Biochemist: The target is a helix-turn-helix domain-containing protein from Staphylococcus.

Target sequence: MTKRKNRDLIKFGSIVREHRMNLSLKKDTRSYFLDDRVRQGLIEYEDLSVKTLTNIENGYNLPSLSTLKILSTALEIDFFQLLADVYDYIPRQ

Starting nanobody, numbered sequentially along the chain: QVQLVESGGGLVQAGGSLRLACIASGRTFSIEYYAWFRQAPGKEREFVAAISWRINTGYYGESVKGRFTISRDNAKNTVYLQMNRLKPEDTAVYFCAASTLSGGRVQNPDLFDFWGQGTQVTVSS

Structure prediction before any mutation:
């Protein structure tokens, strides 16, 4: 992974984490977030794992478009707005 | 160093409007969040609003949603708080704050390392 791609994915992940951390949930953990979103009917248990969310937030993986759609629903943000938020940090390679 | 200077406070009648400004100077390139907090006498400091500088997204406390708007002017390193339909309960000292920490919970005052001295807002009945 190039230095630029690594920096971009870290910034991408920090934006996802910002949106999660500011949902005003009772706990800040990713497992609580995912459990809560399933309870609210926003996602299914199979849609997104704690491991996948962790890797995205820490900048190890670029999510697929399908995963990004699931994230927008889980984060209660318009998909196109979430895409605009992360646009500059999508690696070109 | 980051220095934050608030302005725009004052006395206003209920139902009125005020616009607060926070001018940032110093090493502002690393600032991820600016926020407004307020504190009335004898009460805990309360989150009002925050702006994520990178994505230009505003976050609001429940008591001010729909009445207050946070915005920015990048060229002037200035953050604004437009306060509409003011109530006596909005009376407080309003503080500008800034943080360099990404991915944080903006309602938590511990996220913020830099604080202004505050500006008084008084809303009369």
């Amino acid at each position: 992974m190039t230095k630029r791609k690594n920096r971009d994915l870290i910034k991408f992940g920090s934006i996802v984490r910002e949106h999660r951390m500011n949902l005003s949930l009772k706990k800040d953990t990713r497992s609580y977030f995912l459990d809560d979103r399933v309870r609210q009917g926003l996602i299914e248990y199979e849609d997104l794992s704690v491991k996948t969310l962790t890797n995205i937030e820490n900048g190890y993986n670029l999510p697929s478009l399908s995963t990004l759609k699931i994230l927008s629903t889980a984060l209660e943000i318009d998909f196109f707005q979430l895409l605009a938020d992360v646009y500059d940090y999508i690696p070109r390679q | 160093q980051v220095q934050l200077v608030e302005s725009g406070g004052g006395l206003v009648q209920a139902g009125g409007s005020l616009r607060l400004a926070c001018i940032a100077s110093g090493r502002t390139f690393s600032i991820e969040y600016y926020a407004w907090f307020r504190q009335a006498p004898g009460k805990e400091r309360e989150f009002v609003a925050a702006i994520s500088w990178r994505i230009n997204t505003g976050y609001y406390g429940e008591s001010v949603k729909g009445r207050f708007t946070i915005s920015r002017d990048n060229a002037k390193n200035t953050v604004y708080l437009q306060m509409n339909r003011l109530k006596p309960e909005d009376t407080a000292v309003y503080f500008c704050a800034a943080s360099t920490l990404s991915g944080g919970r903006v309602q938590n005052p511990d996220l913020f390392d830099f604080w202004g001295q505050g500006t008084q807002v008084t809303v009369s009945s």

All structures and binding outcomes here are computed predictions, not measurements.

What does Ser102Arg do in the binder's CDR3?

Structural biologist: Ser102 only grazes the target's Ser14. With arginine, computed binding goes down sharply, and the nanobody has no reliable placement. A long, positive side chain may be hard to accommodate near the target's Lys11. The starting design stays.

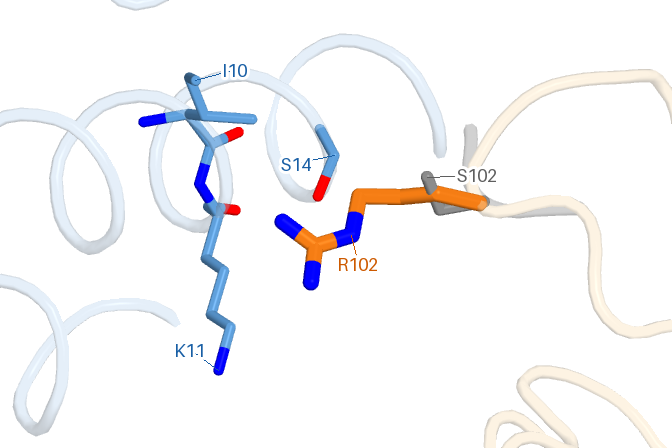
Ser102Arg overlaid on the earlier pose near Ile10, Lys11 and Ser14, with the old side chain gray, the new one orange and target residues blue. Each close-up shows one of several predicted models, with close polar atoms joined by dashes; a bond that most other predictions lack is treated as absent in the text.

Biochemist: And Arg105Glu, in the same loop?

Structural biologist: Arg105 lies against the target's Met21. Reversing its charge is predicted to destabilize the complex severely, so the replacement is dropped. No trustworthy pose emerges, but glutamate would bring negative charge toward the target's Asp28, a plausible source of repulsion.

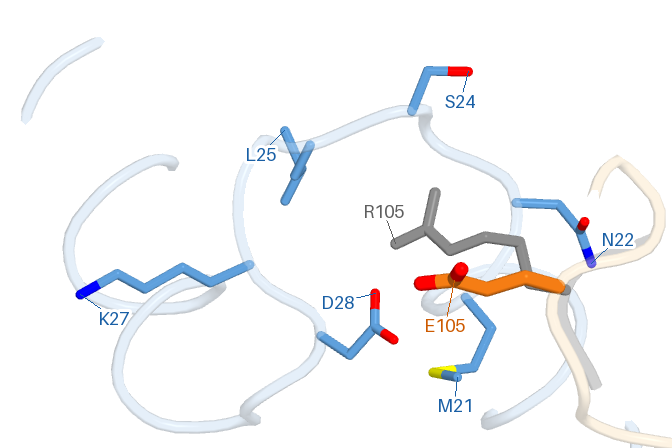
Arg105Glu superimposed on the earlier pose, with the target's Met21, Leu25 and Asp28.

Biochemist: What about Arg54Leu/Gln107Ala?

Structural biologist: Arg54, in CDR2, rests against the target's Tyr89 and Lys11, putting like charges close together. Gln107, in CDR3, hydrogen-bonds to the target's Ser24. The pair is expected to help, and this variant becomes the best design so far.

Leu54 nestles against the target's Ile15 and Tyr89. Ala107 makes no lasting contact, and the binder's Val106 stops packing against the target's Asn22. Trading repulsion for hydrophobic contact could explain the gain, though this variant cannot separate the two replacements.

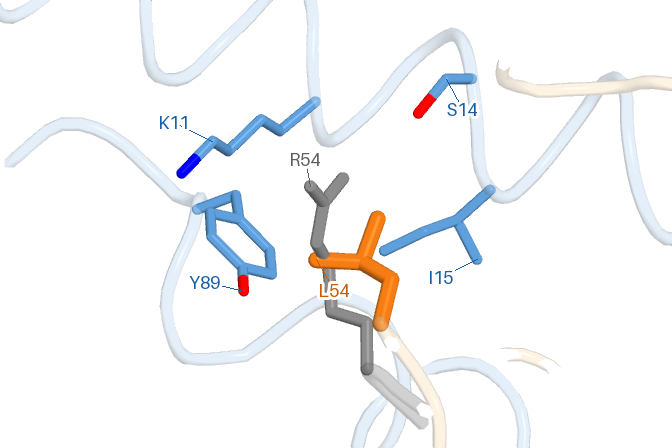
Arg54Leu beside the target's Lys11, Ile15 and Tyr89.

Biochemist: How does Tyr59Ser fare in CDR2?

Structural biologist: Tyr59 hydrogen-bonds to the target's Glu18 and lays its ring against Glu18 and Asn22. Serine is expected to hurt badly and is not kept. The binding arrangement becomes uncertain. Serine still has a hydroxyl, but probably lacks the reach and surface that the ring provides.

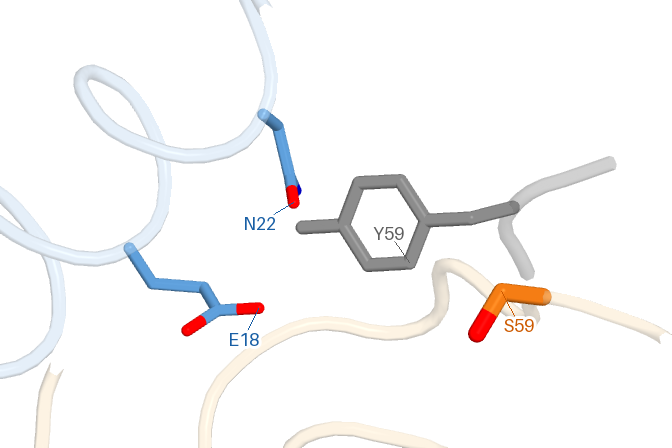
Tyr59Ser with the target's Glu18 and Asn22.

Biochemist: What happens with Phe112Tyr?

Structural biologist: Phe112, in CDR3, has no persistent contact with the target. Computed binding is essentially unchanged, so phenylalanine stays. Tyrosine does not engage the target either, although the binder's Val106 regains its packing against the target's Asn22.

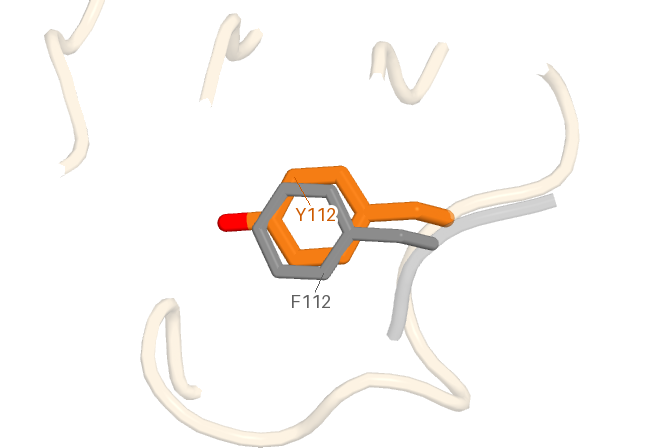
Phe112Tyr, with no target residue near enough to draw.

Biochemist: And Ile55Phe/Gly103Ala together?

Structural biologist: Ile55, in CDR2, sits against the target's Ile15, Glu18 and Asp85. Gly103, in CDR3, skims the target's Ser14, Arg17, Glu18 and Met21. Computed binding falls steeply, and neither replacement is retained. With no dependable pose, I can only suggest crowding, from the larger ring, from a methyl group added close to the target's helix, or from both.

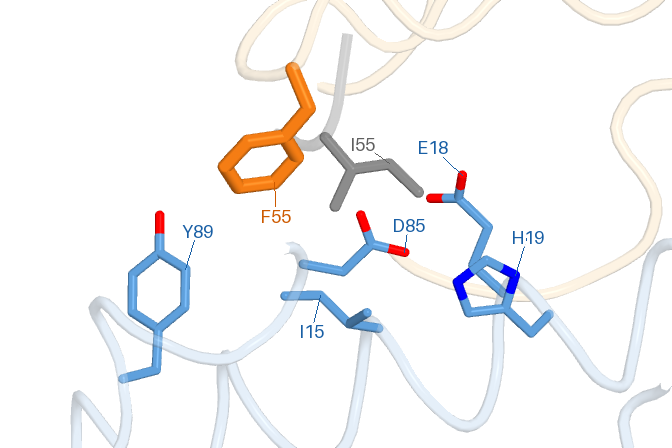
Ile55Phe placed on the earlier pose among the target's Ile15, Glu18, Asp85 and Tyr89.

Biochemist: What does Tyr59Arg do?

Structural biologist: It removes the binder's ring and hydroxyl from the target's Glu18 and Asn22. A large destabilization is predicted, so tyrosine stays. Arginine could in principle pair with Glu18, but no convincing complex forms. Taken with serine, this suggests that tyrosine's shape matters beyond its ability to donate a hydrogen bond.

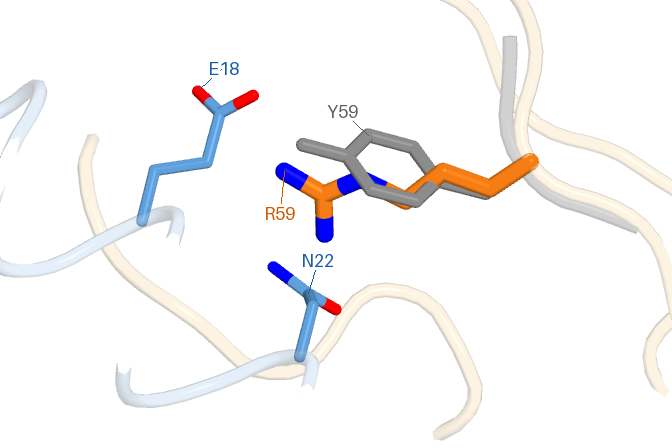
Tyr59Arg overlaid on the earlier pose beside the target's Glu18 and Asn22.

Biochemist: How about Val106Ile in CDR3?

Structural biologist: Val106 hydrogen-bonds through its backbone to the target's Asn22. Isoleucine is expected to hurt greatly and is set aside. The pose is unreliable, so the cause is unclear. Even one extra carbon might shift the loop enough to spoil that backbone bond.

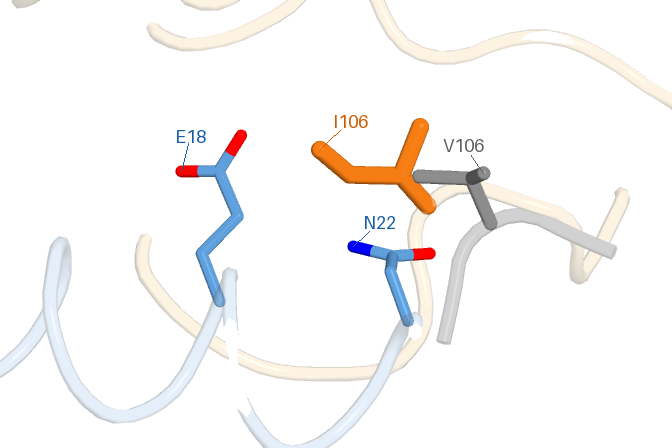
Val106Ile near the target's Glu18 and Asn22.

Biochemist: And next door, Arg105Tyr?

Structural biologist: In the best design so far, Arg105 leans on the target's Met21 and hydrogen-bonds to the backbone of its Leu25. With tyrosine, computed binding drops heavily, so arginine remains. No clear placement is found. Tyrosine and glutamate both lack arginine's long, positively charged arm, which may be what this site favors.

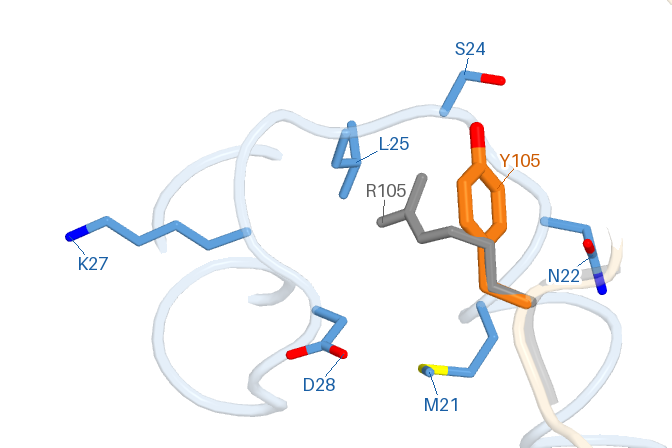
Arg105Tyr superimposed on the earlier pose, with the target's Met21, Leu25 and Asp28.

Biochemist: What does Leu54Arg do, with Ala107 left in place?

Structural biologist: Leu54 contacts the target's Ile15 and Tyr89. Restoring arginine is predicted to destabilize the complex, and leucine is kept. Arg54 again lies against Tyr89 and the like-charged Lys11, without packing against Ile15. The binder's Ile55 loses contact with the target's Glu18, while Val106 regains packing against Asn22. This isolates a benefit of leucine, probably its better match to a hydrophobic patch.

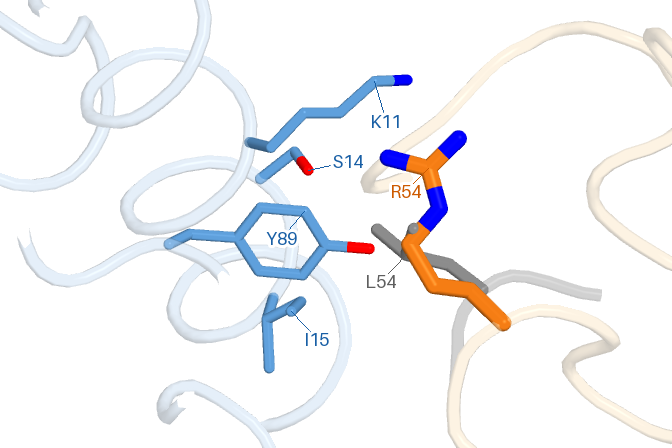
Leu54Arg among the target's Lys11, Ile15 and Tyr89.

Biochemist: What about Ser102Leu?

Structural biologist: The binder's Ser102 just brushes the target's Ser14 and Arg17. Computed binding goes up, making this the best design so far. Leu102 settles against Ser14. It may add useful contact without the charge that arginine brought, although that alone does not show that the position needs a large side chain.

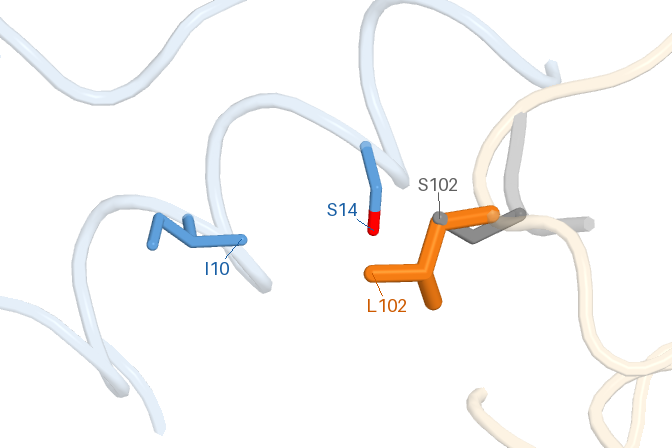
Ser102Leu with the target's Ile10 and Ser14.

Biochemist: With Leu102 present, how does Leu54Arg fare?

Structural biologist: Leu54 now touches the target's Lys11, Ile15 and Tyr89. Arginine is again expected to hurt and is not adopted. This time it hydrogen-bonds to the target's Ser14, and the binder's Ile55 again loses Glu18. The new bond apparently does not repay the lost packing, so charge repulsion is probably only part of the explanation.

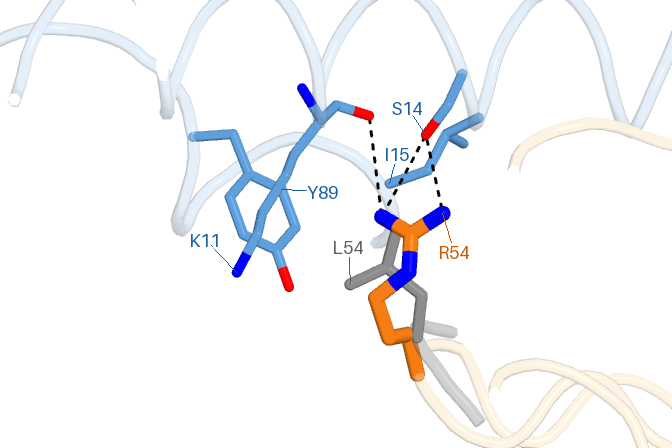
Leu54Arg with the target's Lys11, Ser14, Ile15 and Tyr89.

Biochemist: And Leu54Trp/Ile55Met?

Structural biologist: These CDR2 neighbors share the target's Ile15, with Leu54 also reaching Lys11 and Tyr89, and Ile55 reaching Glu18 and Asp85. The pair is predicted to destabilize the complex markedly and is discarded. There is no credible pose to inspect. Both new residues are hydrophobic, so shape may be the problem, whether tryptophan's bulk or methionine's flexible, unbranched chain.

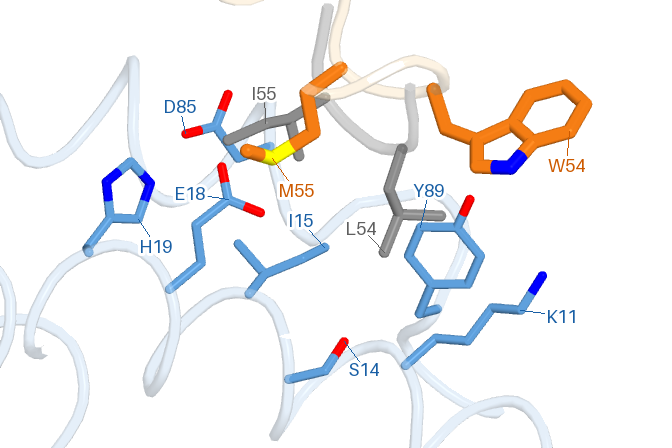
Leu54Trp/Ile55Met laid onto the earlier pose near the target's Lys11, Ile15, Asp85 and Tyr89.

Biochemist: What comes of Ile55Tyr/Tyr59Glu?

Structural biologist: Both original binder residues contact the target's Glu18, with Ile55 also against Ile15 and Asp85, and Tyr59 against Asn22. Computed binding plunges, and the best design so far stands. The placement is uncertain. Glutamate could repel Glu18, and a ring at position 55 could crowd the interface, but their effects cannot be separated.

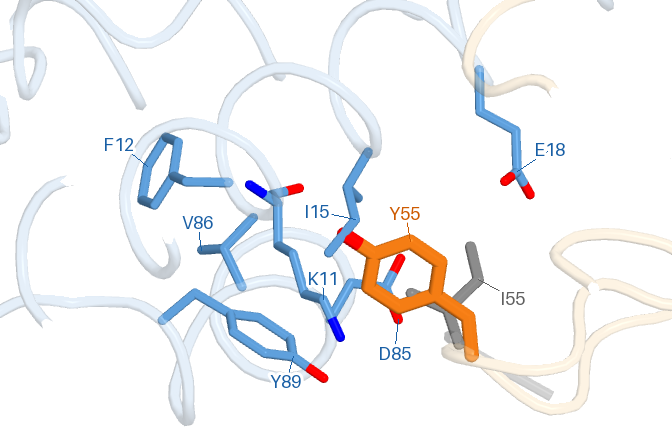
Ile55Tyr overlaid on the earlier pose, with the target's Ile15, Glu18, Asp85 and Tyr89.

Biochemist: What does Thr57Lys do?

Structural biologist: Thr57, in CDR2, makes no sustained contact with the target. Lysine is predicted to stabilize the complex and is carried forward in the new best design so far. It lies against the target's His19, and the binder's Val106 packs against Asn22 again. No salt bridge appears, so the likely benefit is a longer side chain reaching unused surface.

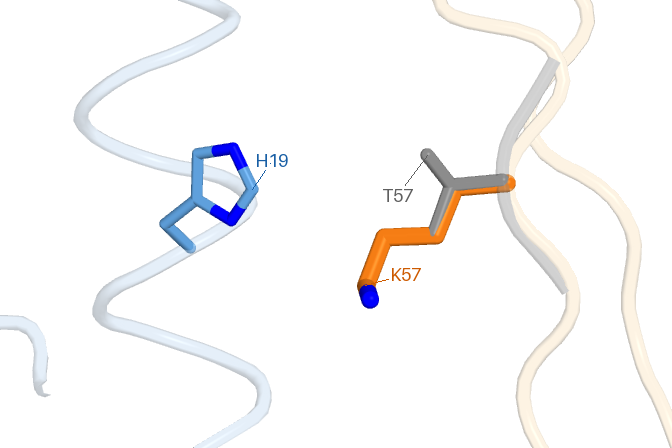
Thr57Lys beside the target's His19.

Biochemist: And Phe112Tyr, now with Leu102 and Lys57 present?

Structural biologist: The binder's Phe112 still has no stable contact with the target. Here tyrosine is expected to hurt substantially, so it is left out. It makes no lasting contact itself, though the binder's Leu54 loses the target's Lys11. The contacts do not explain so large a drop, but a replacement that is neutral in one design evidently need not be in another.

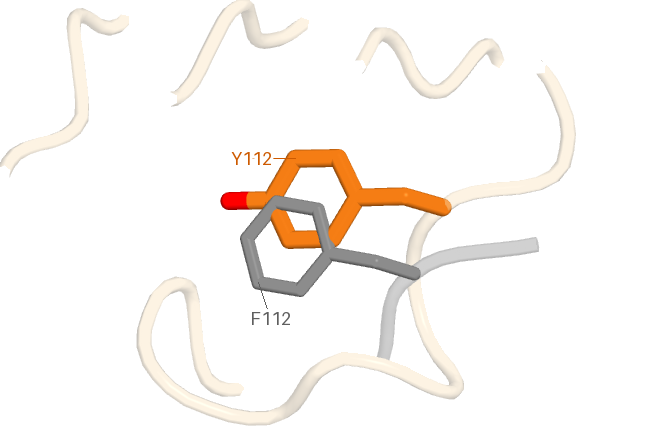
Phe112Tyr, with no target residue within drawing range.

Biochemist: How does Tyr33Lys/Leu54Met fare?

Structural biologist: Tyr33, in CDR1, presses against the target's Glu18 and hydrogen-bonds to it, while Leu54 covers Lys11, Ile15 and Tyr89. Computed binding goes down a long way, and both originals stay. Lys33 forms a salt bridge with Glu18, but Met54 retains only Ile15, and the binder's Leu102 comes away from Ser14. The lost packing probably outweighs the charge pair, though neither replacement can be blamed alone.

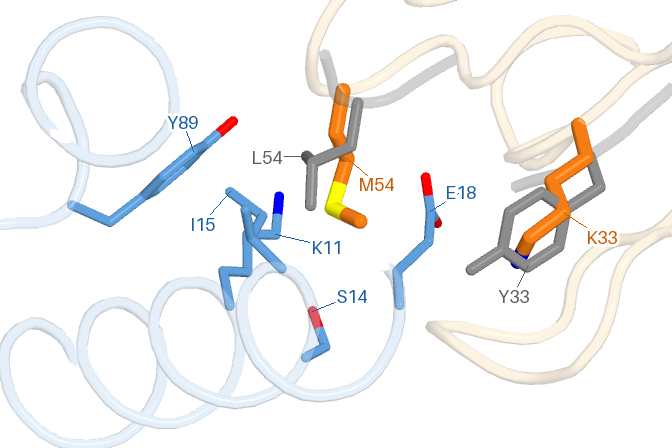
Tyr33Lys/Leu54Met with the target's Lys11, Ile15, Glu18 and Tyr89.

Biochemist: What about Leu102Gly?

Structural biologist: The binder's Leu102 rests on the target's Ser14. Computed binding holds about level, and leucine is retained. Glycine only lightly touches Ser14 and Arg17, so leucine's packing seems dispensable here. Glycine might compensate through backbone freedom, but the contacts leave unexplained why it matches leucine when serine did not.

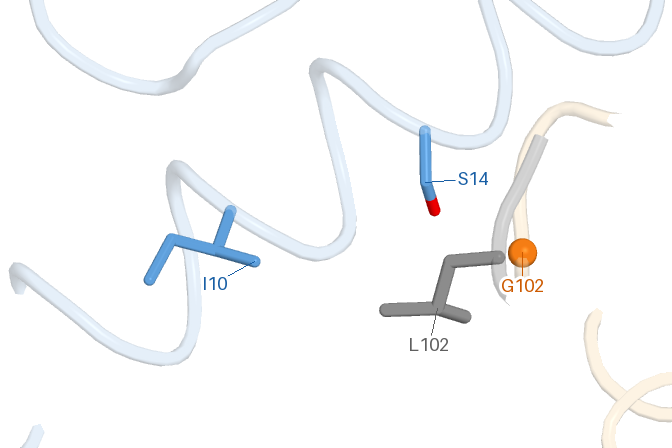
Leu102Gly near the target's Ile10 and Ser14.

Biochemist: And Tyr33Arg/Ser52Lys?

Structural biologist: Tyr33 and the CDR2 residue Ser52 both hydrogen-bond to the target's Glu18, and the tyrosine also packs against it. The pair is predicted to destabilize the complex strongly and is not taken up. No reliable pose remains. Positive charges should suit a glutamate, but these long side chains may crowd the site or repel each other.

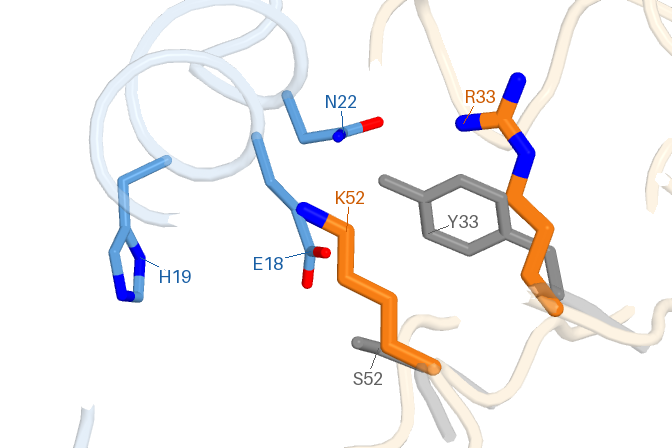
Tyr33Arg/Ser52Lys superimposed on the earlier pose near the target's Glu18, His19 and Asn22.

Biochemist: Which design is best overall?

Structural biologist: The one carrying Arg54Leu/Thr57Lys/Ser102Leu/Gln107Ala. Its computed binding is far above that of the start, and its interface is predicted with confidence.

Final sequence: QVQLVESGGGLVQAGGSLRLACIASGRTFSIEYYAWFRQAPGKEREFVAAISWLINKGYYGESVKGRFTISRDNAKNTVYLQMNRLKPEDTAVYFCAASTLLGGRVANPDLFDFWGQGTQVTVSS

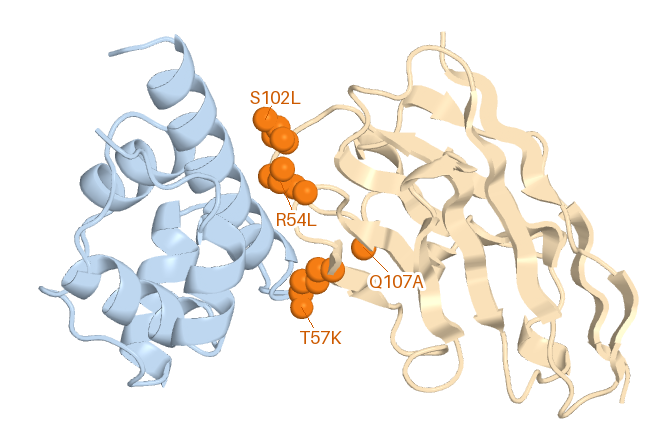
The whole final complex, with the target pale blue, the binder pale orange and side chains that differ from the start as orange spheres.

Biochemist: What does this target want from a binder?

Structural biologist: The predictions favor surrounding the target's Glu18 with neutral hydroxyl groups, from the binder's Tyr33, Ser52 and Tyr59, with the rings adding packing. Around the target's Ile15, they favor medium-sized, branched hydrophobic residues: Leu54, which also covers Lys11 and Tyr89, and Ile55, which reaches Glu18 and Asp85. Lys57 extends the interface to the target's His19.

In CDR3, they favor keeping Gly104 and Val106, whose backbones hydrogen-bond to the target's Asn22, and Arg105, which lies against Met21 and forms a salt bridge with Asp28 in the final design. Leucine or glycine serves at position 102, and Gln107's bond to Ser24 appears expendable.

They disfavor arginine at binder positions 54 and 102, isoleucine at 106, and giving up Tyr59 or Arg105. Aromatic rings at 54 or 55 and positive charges at 33 or 52 also look risky, though those appear only in paired replacements. Even Phe112, away from the target, is safer left alone. Overall, the predictions favor a close fit over simply adding bulk or opposite charge.